The target was a DUF4318 domain-containing protein from Bacillota.

Target sequence: MFKKSFIIELDDSLKYPNAETICNLVEKYAVKNNEILKWESKEEIIKFYLSNVLYEVKIHMIRGGYEILCKEV

Starting antibody Fv, with heavy (HC) and light (LC) chains each numbered sequentially: VH: QVQLVQSGAEVKKPGASVKVSCKASGYNFLESQMQWVRQAPGQGLEWMGEIIVGFLQTEYTENFKDRVTMTRDTSTSTVYMELSSLRSEDTAVYYCARWERVGKGSNRMLVWGQGTLVTVSS VL: DIQMTQSPSSLSASVGDRVTITCGASENIDGYLNWYQQKPGKAPKLLIYGADKLEDGVPSRFSGSGSGTDFTLTISSLQPEDFATYYCQNSVYPPWTFGQGTKVEIK

Computed backbone of the complex, before any changes:
């Protein structure tokens, strides 16, 4: 059984994102998808619940750009 | 400008651990990725893993994931690489290097530490 | 993981020779490939990034080419300071694997 994951796209994939940018994008994602967001950590190791599933944020580099990978813990 | 200064050479016995430090200066430490690469005598370069400093995100190769830990100390701008359960084949020069980006598709290790020789012998 | 295979493992050449080193990737890495030079007792030094872009301060006799899976480093006229070991590196996604190296020796 595989764990859930999804990508949040950065407005500028060529800039290294900061925690504020990541958290704002996660909030936008939750609103857009009508899911309930609960923060566990908003800095260093960023973690959140989305509809009772715990995710950890990873910065993922592929094909020369940054993306935000949210991976179930 | 940007500099990476590593801790000094170490001699260890098999089964011990070693912790190599890499002190960074000349850039924003929290907005960086630090790489660790080792080179056994007469051998090529082997990428061991990385730490994304600001988020404590680490990635290790399969060869090292059970024995390596990378950490950092933001107050001293220092990254650490600890390798446990040392074996004779772990004898190598260990380098830290800063992963740098200049534009799309331009990621590379531009700035390297001077290297730390770790010798594992009975 | 992406395997990087260099050829040849070593070569002997004279000052003034044209030297060509190849690097093959086990899968498509587009143009995301770096070349490094390493002299004994020293850390590696970046020469080429993005397959064909010369890092600042690197002599123009060095050039890189290729895309996809096949890449080449060329030294158009070998100089005494160019006797070293050369490594290619995948820069498309981690692990950031290196080729095994190519030692360029004086004939």
């Amino acid at each position: 059984m595989f764990k859930k994951s999804f990508i949040i796209e950065l407005d500028d994939s060529l800039k290294y994102p900061n925690a504020e940018t990541i958290c704002n994008l996660v909030e936008k994602y939750a609103v857009k998808n009508n899911e309930i967001l609960k923060w566990e950590s908003k800095e260093e190791i960023i973690k959140f619940y989305l509809s009772n599933v715990l995710y950890e944020v990873k910065i993922h580099m592929i094909r020369g750009g940054y993306e935000i990978l949210c991976k179930e813990v | 400008q940007v500099q990476l200064v590593q801790s000094g050479a170490e001699v260890k016995k098999p089964g011990a651990s070693v912790k190599v430090s890499c002190k960074a200066s000349g850039y924003n430490f929290l907005e960086s990725q630090m790489q660790w690469v080792r080179q056994a005598p007469g051998q090529g370069l082997e990428w061991m893993g990385e730490i994304i400093v600001g988020f404590l995100q680490t990635e290790y190769t399969e060869n090292f994931k059970d024995r390596v830990t990378m950490t950092r100390d933001t107050s001293t701008s220092t990254v650490y690489m600890e390798l446990s359960s040392l074996r004779s084949e772990d004898t190598a020069v260990y380098y830290c290097a800063r992963w740098e980006r200049v534009g799309k598709g331009s990621n590379r290790m531009l700035v390297w530490g001077q290297g730390t020789l770790v010798t594992v012998s009975s | 993981d992406i395997q990087m295979t260099q050829s040849p493992s070593s070569l002997s050449a004279s000052v003034g020779d044209r030297v060509t080193i190849t690097c093959g990737a086990s899968e498509n890495i587009d143009g995301y490939l770096n070349w490094y030079q390493q002299k004994p007792g020293k850390a590696p030094k970046l020469l080429i990034y993005g397959a064909d872009k010369l890092e600042d301060g690197v002599p123009s006799r060095f050039s890189g080419s290729g895309s996809g899976t096949d890449f080449t480093l060329t030294i158009s006229s070998l100089q005494p300071e160019d006797f070293a070991t050369y490594y290619c590196q995948n820069s498309v996604y981690p692990p950031w694997t290196f080729g095994q190296g190519t030692k360029v020796e004086i004939k």

Nothing was tested at the bench, and all structures and effects on binding are a model's predictions.

## Round 1: HC Q57K

HC Q57K replaced a CDR-H2 glutamine that lay against target Lys58 and Ile59 and hydrogen-bonded to the Ile59 backbone. The variant scored far below the starting design, which remained the baseline. The model could not place it with confidence. Lysine probably failed to reproduce the hydrogen bond, and it brought positive charge next to target Lys58.

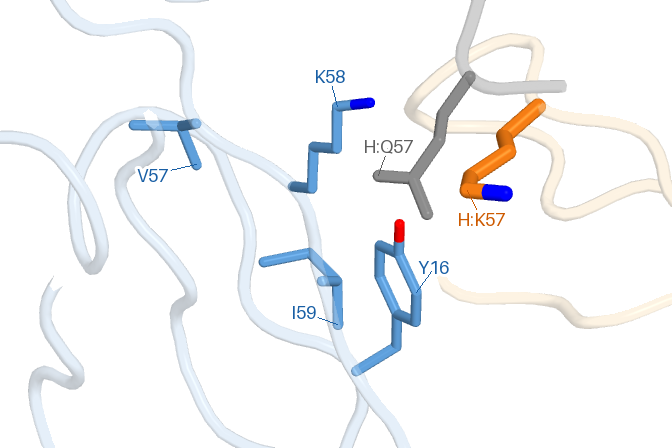
HC Q57K, with the old side chain in gray, the new one in orange, and target Tyr16, Val57, Lys58 and Ile59 in blue. Throughout, dashed lines are the polar contacts of just the one model drawn; the description keeps to bonds found in a majority of the models.

## Round 2: HC G54E

HC G54E added an acidic side chain in CDR-H2, where glycine had only grazed target Glu44. The modelled interface improved greatly, and the variant became the baseline. HC Glu54 rested against target Asn18 and hydrogen-bonded to Tyr16 and the Ala19 backbone. Ala19 begins a helix, where exposed backbone amides often suit a carboxylate. These gains apparently outweighed the lost packing of HC Ile52 and Phe55 against target Tyr16, and of HC Leu56 against target Ile45.

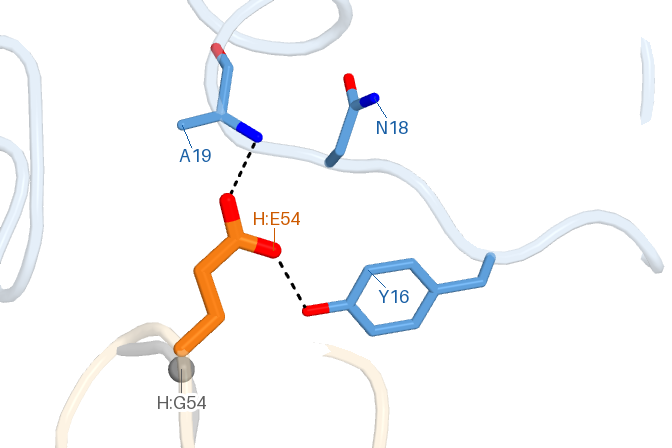
HC G54E with target Tyr16, Asn18 and Ala19.

## Round 3: HC G105D

In CDR-H3, HC G105D replaced a glycine that brushed target Leu14, Arg63 and Gly64. The substitution was computed to be strongly unfavorable. Aspartate found no stable partner, and despite some new contacts elsewhere, HC Glu54 lost its hydrogen bond to target Tyr16 and its packing on Asn18. The loop may need glycine's small size or flexibility to seat the binder.

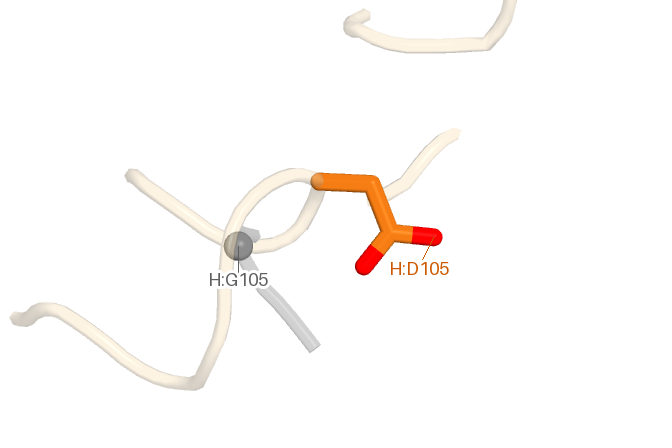
HC G105D, with the old binder overlaid on the new pose and no target residue near enough to draw.

## Round 4: HC Q33I and G105D

HC Q33I was combined with HC G105D. The CDR-H1 glutamine had contacted target Met61 and hydrogen-bonded to Tyr66, while the glycine had skimmed Leu14, Arg63 and Gly64. The pair scored far below the baseline. HC Ile33 met target Tyr16 and Tyr66, and HC Asp105 scarcely reached Gly64. Hydrogen bonds from HC Glu54 to target Tyr16 and from LC Val92 to target Arg63 disappeared. Because G105D was damaging alone, the effect of Q33I remained unclear.

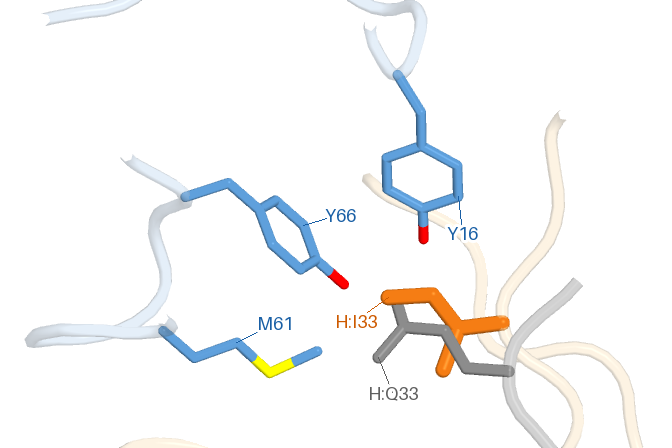
HC Q33I with target Tyr16, Met61 and Tyr66.

## Round 5: HC F55T

HC F55T removed a CDR-H2 ring nestled among target Asn18, Ala19, Ile22, Glu44, Ile46 and Ile59. The modelled interface deteriorated sharply, and no reliable pose emerged. Threonine was probably too small and polar to fill this largely hydrophobic patch.

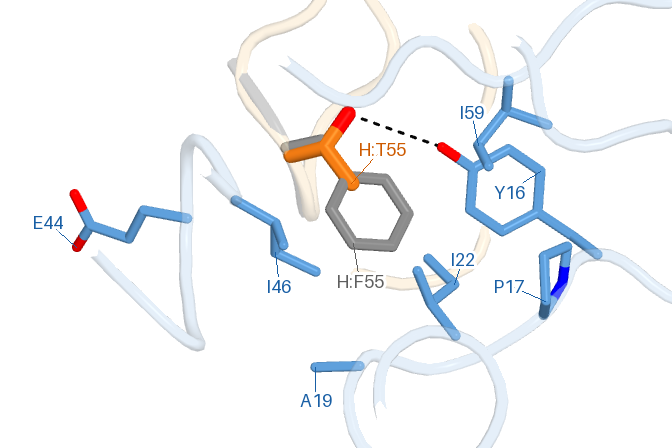
HC F55T with target residues including Ala19, Ile22, Ile46 and Ile59.

## Round 6: HC I52M and F55T

HC I52M changed an isoleucine touching target Ile59, while HC F55T again took the ring from the adjoining patch. Together they were computed to be highly unfavorable, and the binder's position was uncertain. Flexible methionine evidently did not compensate for the missing ring, although its own effect was not isolated.

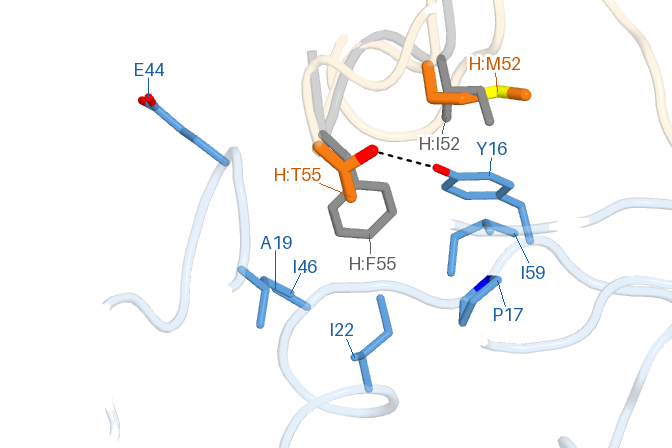
HC I52M and F55T with target residues including Tyr16, Ile22, Ile46 and Ile59.

## Round 7: HC F55L and LC Y32V

HC F55L put leucine in place of the same ring, and LC Y32V replaced a CDR-L1 tyrosine that lay on target Arg63 and hydrogen-bonded to its backbone. This variant scored far below the baseline and could not be docked convincingly. Both substitutions exchanged a broad aromatic surface for a smaller aliphatic one, so lost packing at either site could have been responsible.

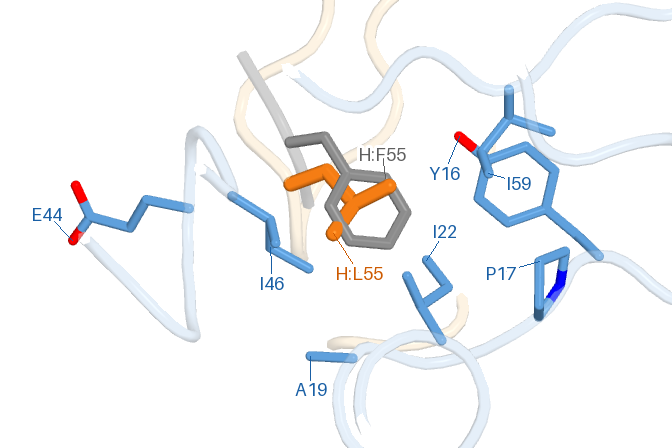
HC F55L with target residues including Ala19, Ile22, Ile46 and Ile59.

## Round 8: HC E54V

HC E54V replaced the glutamate that engaged target Tyr16, Asn18 and Ala19. A large deterioration of the modelled interface followed. Valine instead made a backbone-to-backbone hydrogen bond with target Glu44, and HC Phe55 lost touch with target Asn18. The likely cost was the glutamate's hydrogen bonds, which a nonpolar side chain cannot supply.

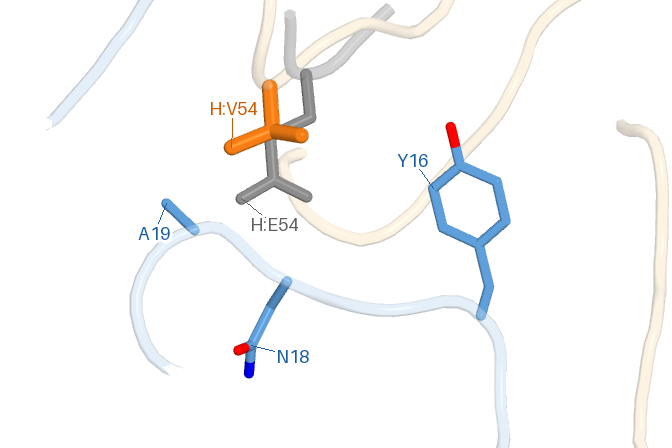
HC E54V with target Tyr16, Asn18 and Ala19.

## Round 9: HC Q57Y

HC Q57Y introduced a ring where glutamine contacted target Lys58 and bonded to the Ile59 backbone. It was computed to be strongly unfavorable and yielded no trustworthy pose. Together with the lysine result, this suggested that glutamine's length and amide group particularly suited the target strand.

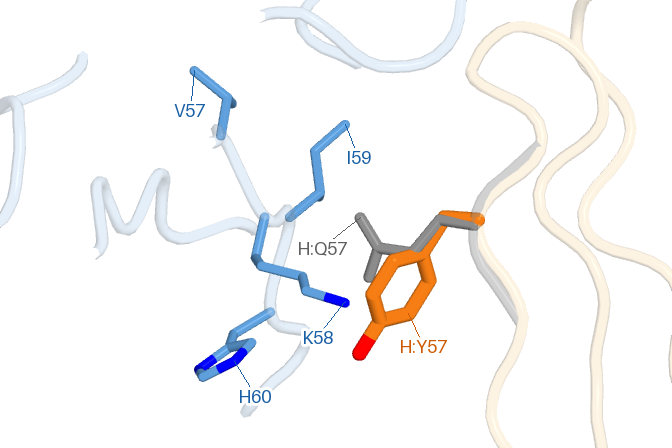
HC Q57Y overlaid on the earlier design's pose, with target Val57, Lys58, Ile59 and His60.

## Round 10: HC F55E

HC F55E put a carboxylate in place of the ring that covered target Ile22, Ile46, Ile59 and their neighbours. The variant scored below the baseline. It adopted a different pose, with HC Glu55 forming a salt bridge to target Lys3 and touching Val73. The original patch, hydrophobic and bordered by target Glu44, probably disfavored an acid, so the milder penalty was no evidence that glutamate fitted there.

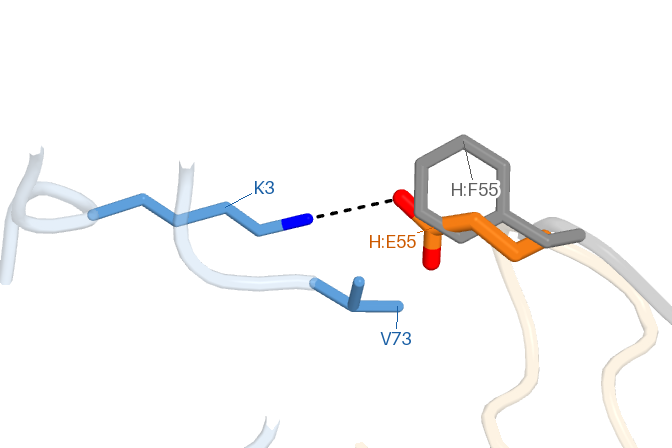
HC F55E with target Lys3 and Val73, the old binder overlaid on the new pose.

## Round 11: HC R101L and N107A

HC R101L and N107A both altered CDR-H3. The arginine had packed against target Leu14 and Tyr66 and hydrogen-bonded to the Leu14 and Gly64 backbones, whereas the asparagine had only skirted Met61 and Gly64. The modelled interface improved, and both substitutions joined G54E in the baseline.

HC Leu101 packed against target Leu14, Gly64 and Tyr66, while HC Ala107 lightly touched Met61. HC Gln33 lost its contacts with target Met61 and Tyr66. Leucine may have covered this surface without the cost of burying a charge, but neither substitution was tried alone.

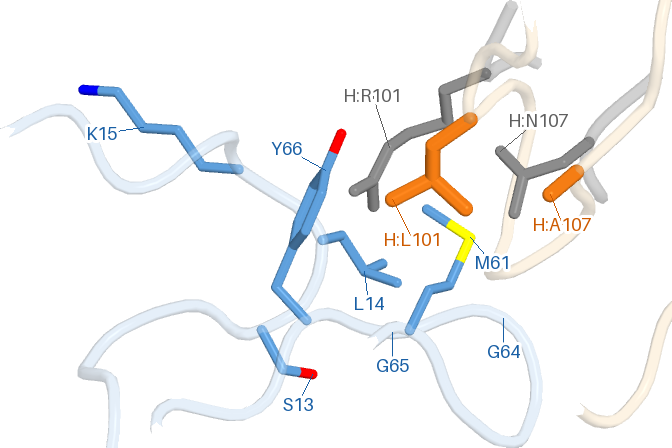
HC R101L and N107A with target residues including Leu14, Met61, Gly64 and Tyr66.

## Round 12: HC K104E and LC Y32F

HC K104E reversed the charge of a CDR-H3 lysine in marginal contact with target Leu14, and LC Y32F removed the hydroxyl from the tyrosine bonded to the target Arg63 backbone. The pair scored about level with the baseline and was not adopted. HC Glu104 made no persistent contact, while LC Phe32 stayed against Arg63 without the hydrogen bond. Neither the lysine nor the hydroxyl appeared important, unless their effects cancelled.

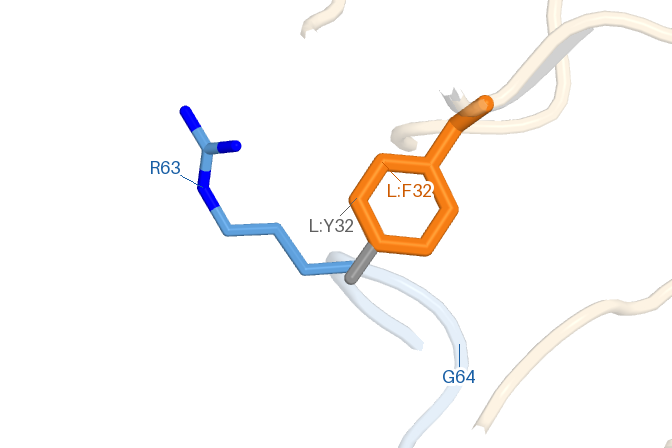
LC Y32F with target Arg63 and Gly64.

## Round 13: LC Y32F and Y93E

LC Y32F, at the tyrosine on target Arg63, was paired with LC Y93E, at a CDR-L3 tyrosine on target Ile62. The modelled interface was essentially unchanged in quality, and the baseline stood. LC Phe32 contacted Arg63 and Gly64, and LC Glu93 still lay against Ile62. Glutamate's methylene groups may have supplied enough packing there.

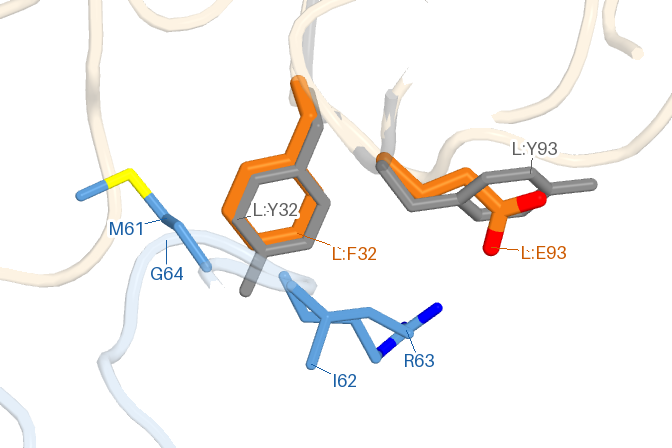
LC Y32F and Y93E with target Met61, Ile62, Arg63 and Gly64.

## Round 14: HC E54T

HC E54T put a short polar residue in place of the glutamate that reached target Tyr16, Asn18 and Ala19. It scored far below the baseline. Threonine touched and hydrogen-bonded to Tyr16 but engaged neither Asn18 nor Ala19, and HC Phe55 also lost Asn18. A bond to Tyr16 thus seemed insufficient. Glycine, valine and threonine all lacked glutamate's charge and its reach to the start of the helix.

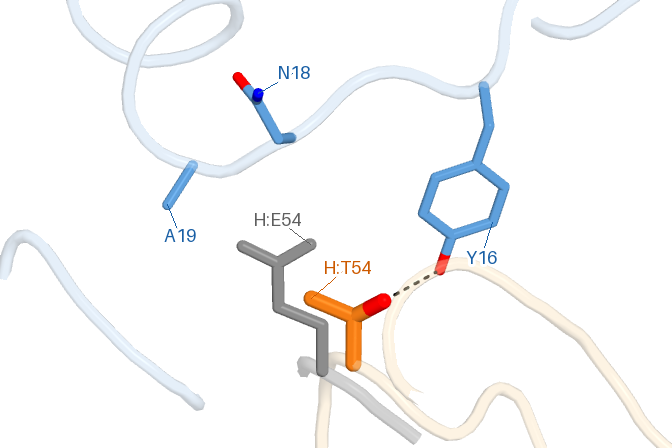
HC E54T with target Tyr16, Asn18 and Ala19.

## Round 15: LC Y32F

LC Y32F alone changed the tyrosine that lay along target Arg63 and bonded to its backbone. The substitution was computed to be roughly neutral and was not carried forward. Phenylalanine packed against Arg63 and Gly64, suggesting that the hydrogen bond was dispensable while the ring remained.

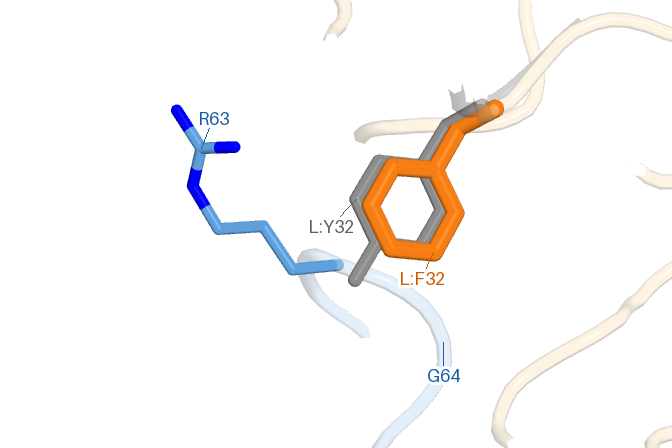
LC Y32F beside target Arg63 and Gly64.

## The resulting design

The best design came from round 11. It carried HC G54E, R101L and N107A, scored far above the start, and had a confidently predicted interface.

Final sequences: VH: QVQLVQSGAEVKKPGASVKVSCKASGYNFLESQMQWVRQAPGQGLEWMGEIIVEFLQTEYTENFKDRVTMTRDTSTSTVYMELSSLRSEDTAVYYCARWELVGKGSARMLVWGQGTLVTVSS VL: DIQMTQSPSSLSASVGDRVTITCGASENIDGYLNWYQQKPGKAPKLLIYGADKLEDGVPSRFSGSGSGTDFTLTISSLQPEDFATYYCQNSVYPPWTFGQGTKVEIK

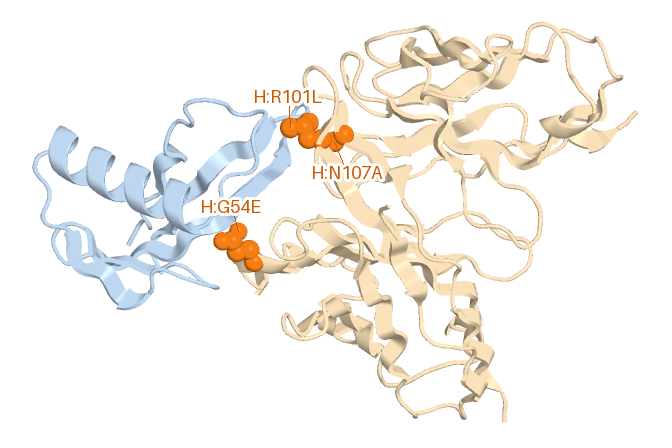
The whole final complex, with the target pale blue, the binder pale orange and side chains that differ from the start as orange spheres.

The predictions were most demanding in CDR-H2. They favored glutamate at HC 54 to reach target Tyr16 and the Ala19 backbone, phenylalanine at HC 55 to cover target Ala19, Ile22, Ile46 and Ile59, and glutamine at HC 57 to bond to the target Ile59 backbone. In CDR-H3 they favored keeping HC Gly105 and, as a pair, HC Leu101 and Ala107, with the leucine against target Leu14 and Tyr66.

The light chain held target Arg63 through a salt bridge from LC Asp30, a backbone hydrogen bond from LC Val92 and a ring at LC 32, where tyrosine and phenylalanine served about equally. HC 104 and LC 93 appeared to tolerate glutamate without benefit. The predictions favored avoiding short side chains at HC 54, small polar or acidic ones at HC 55, lysine or tyrosine at HC 57, and aspartate at HC 105.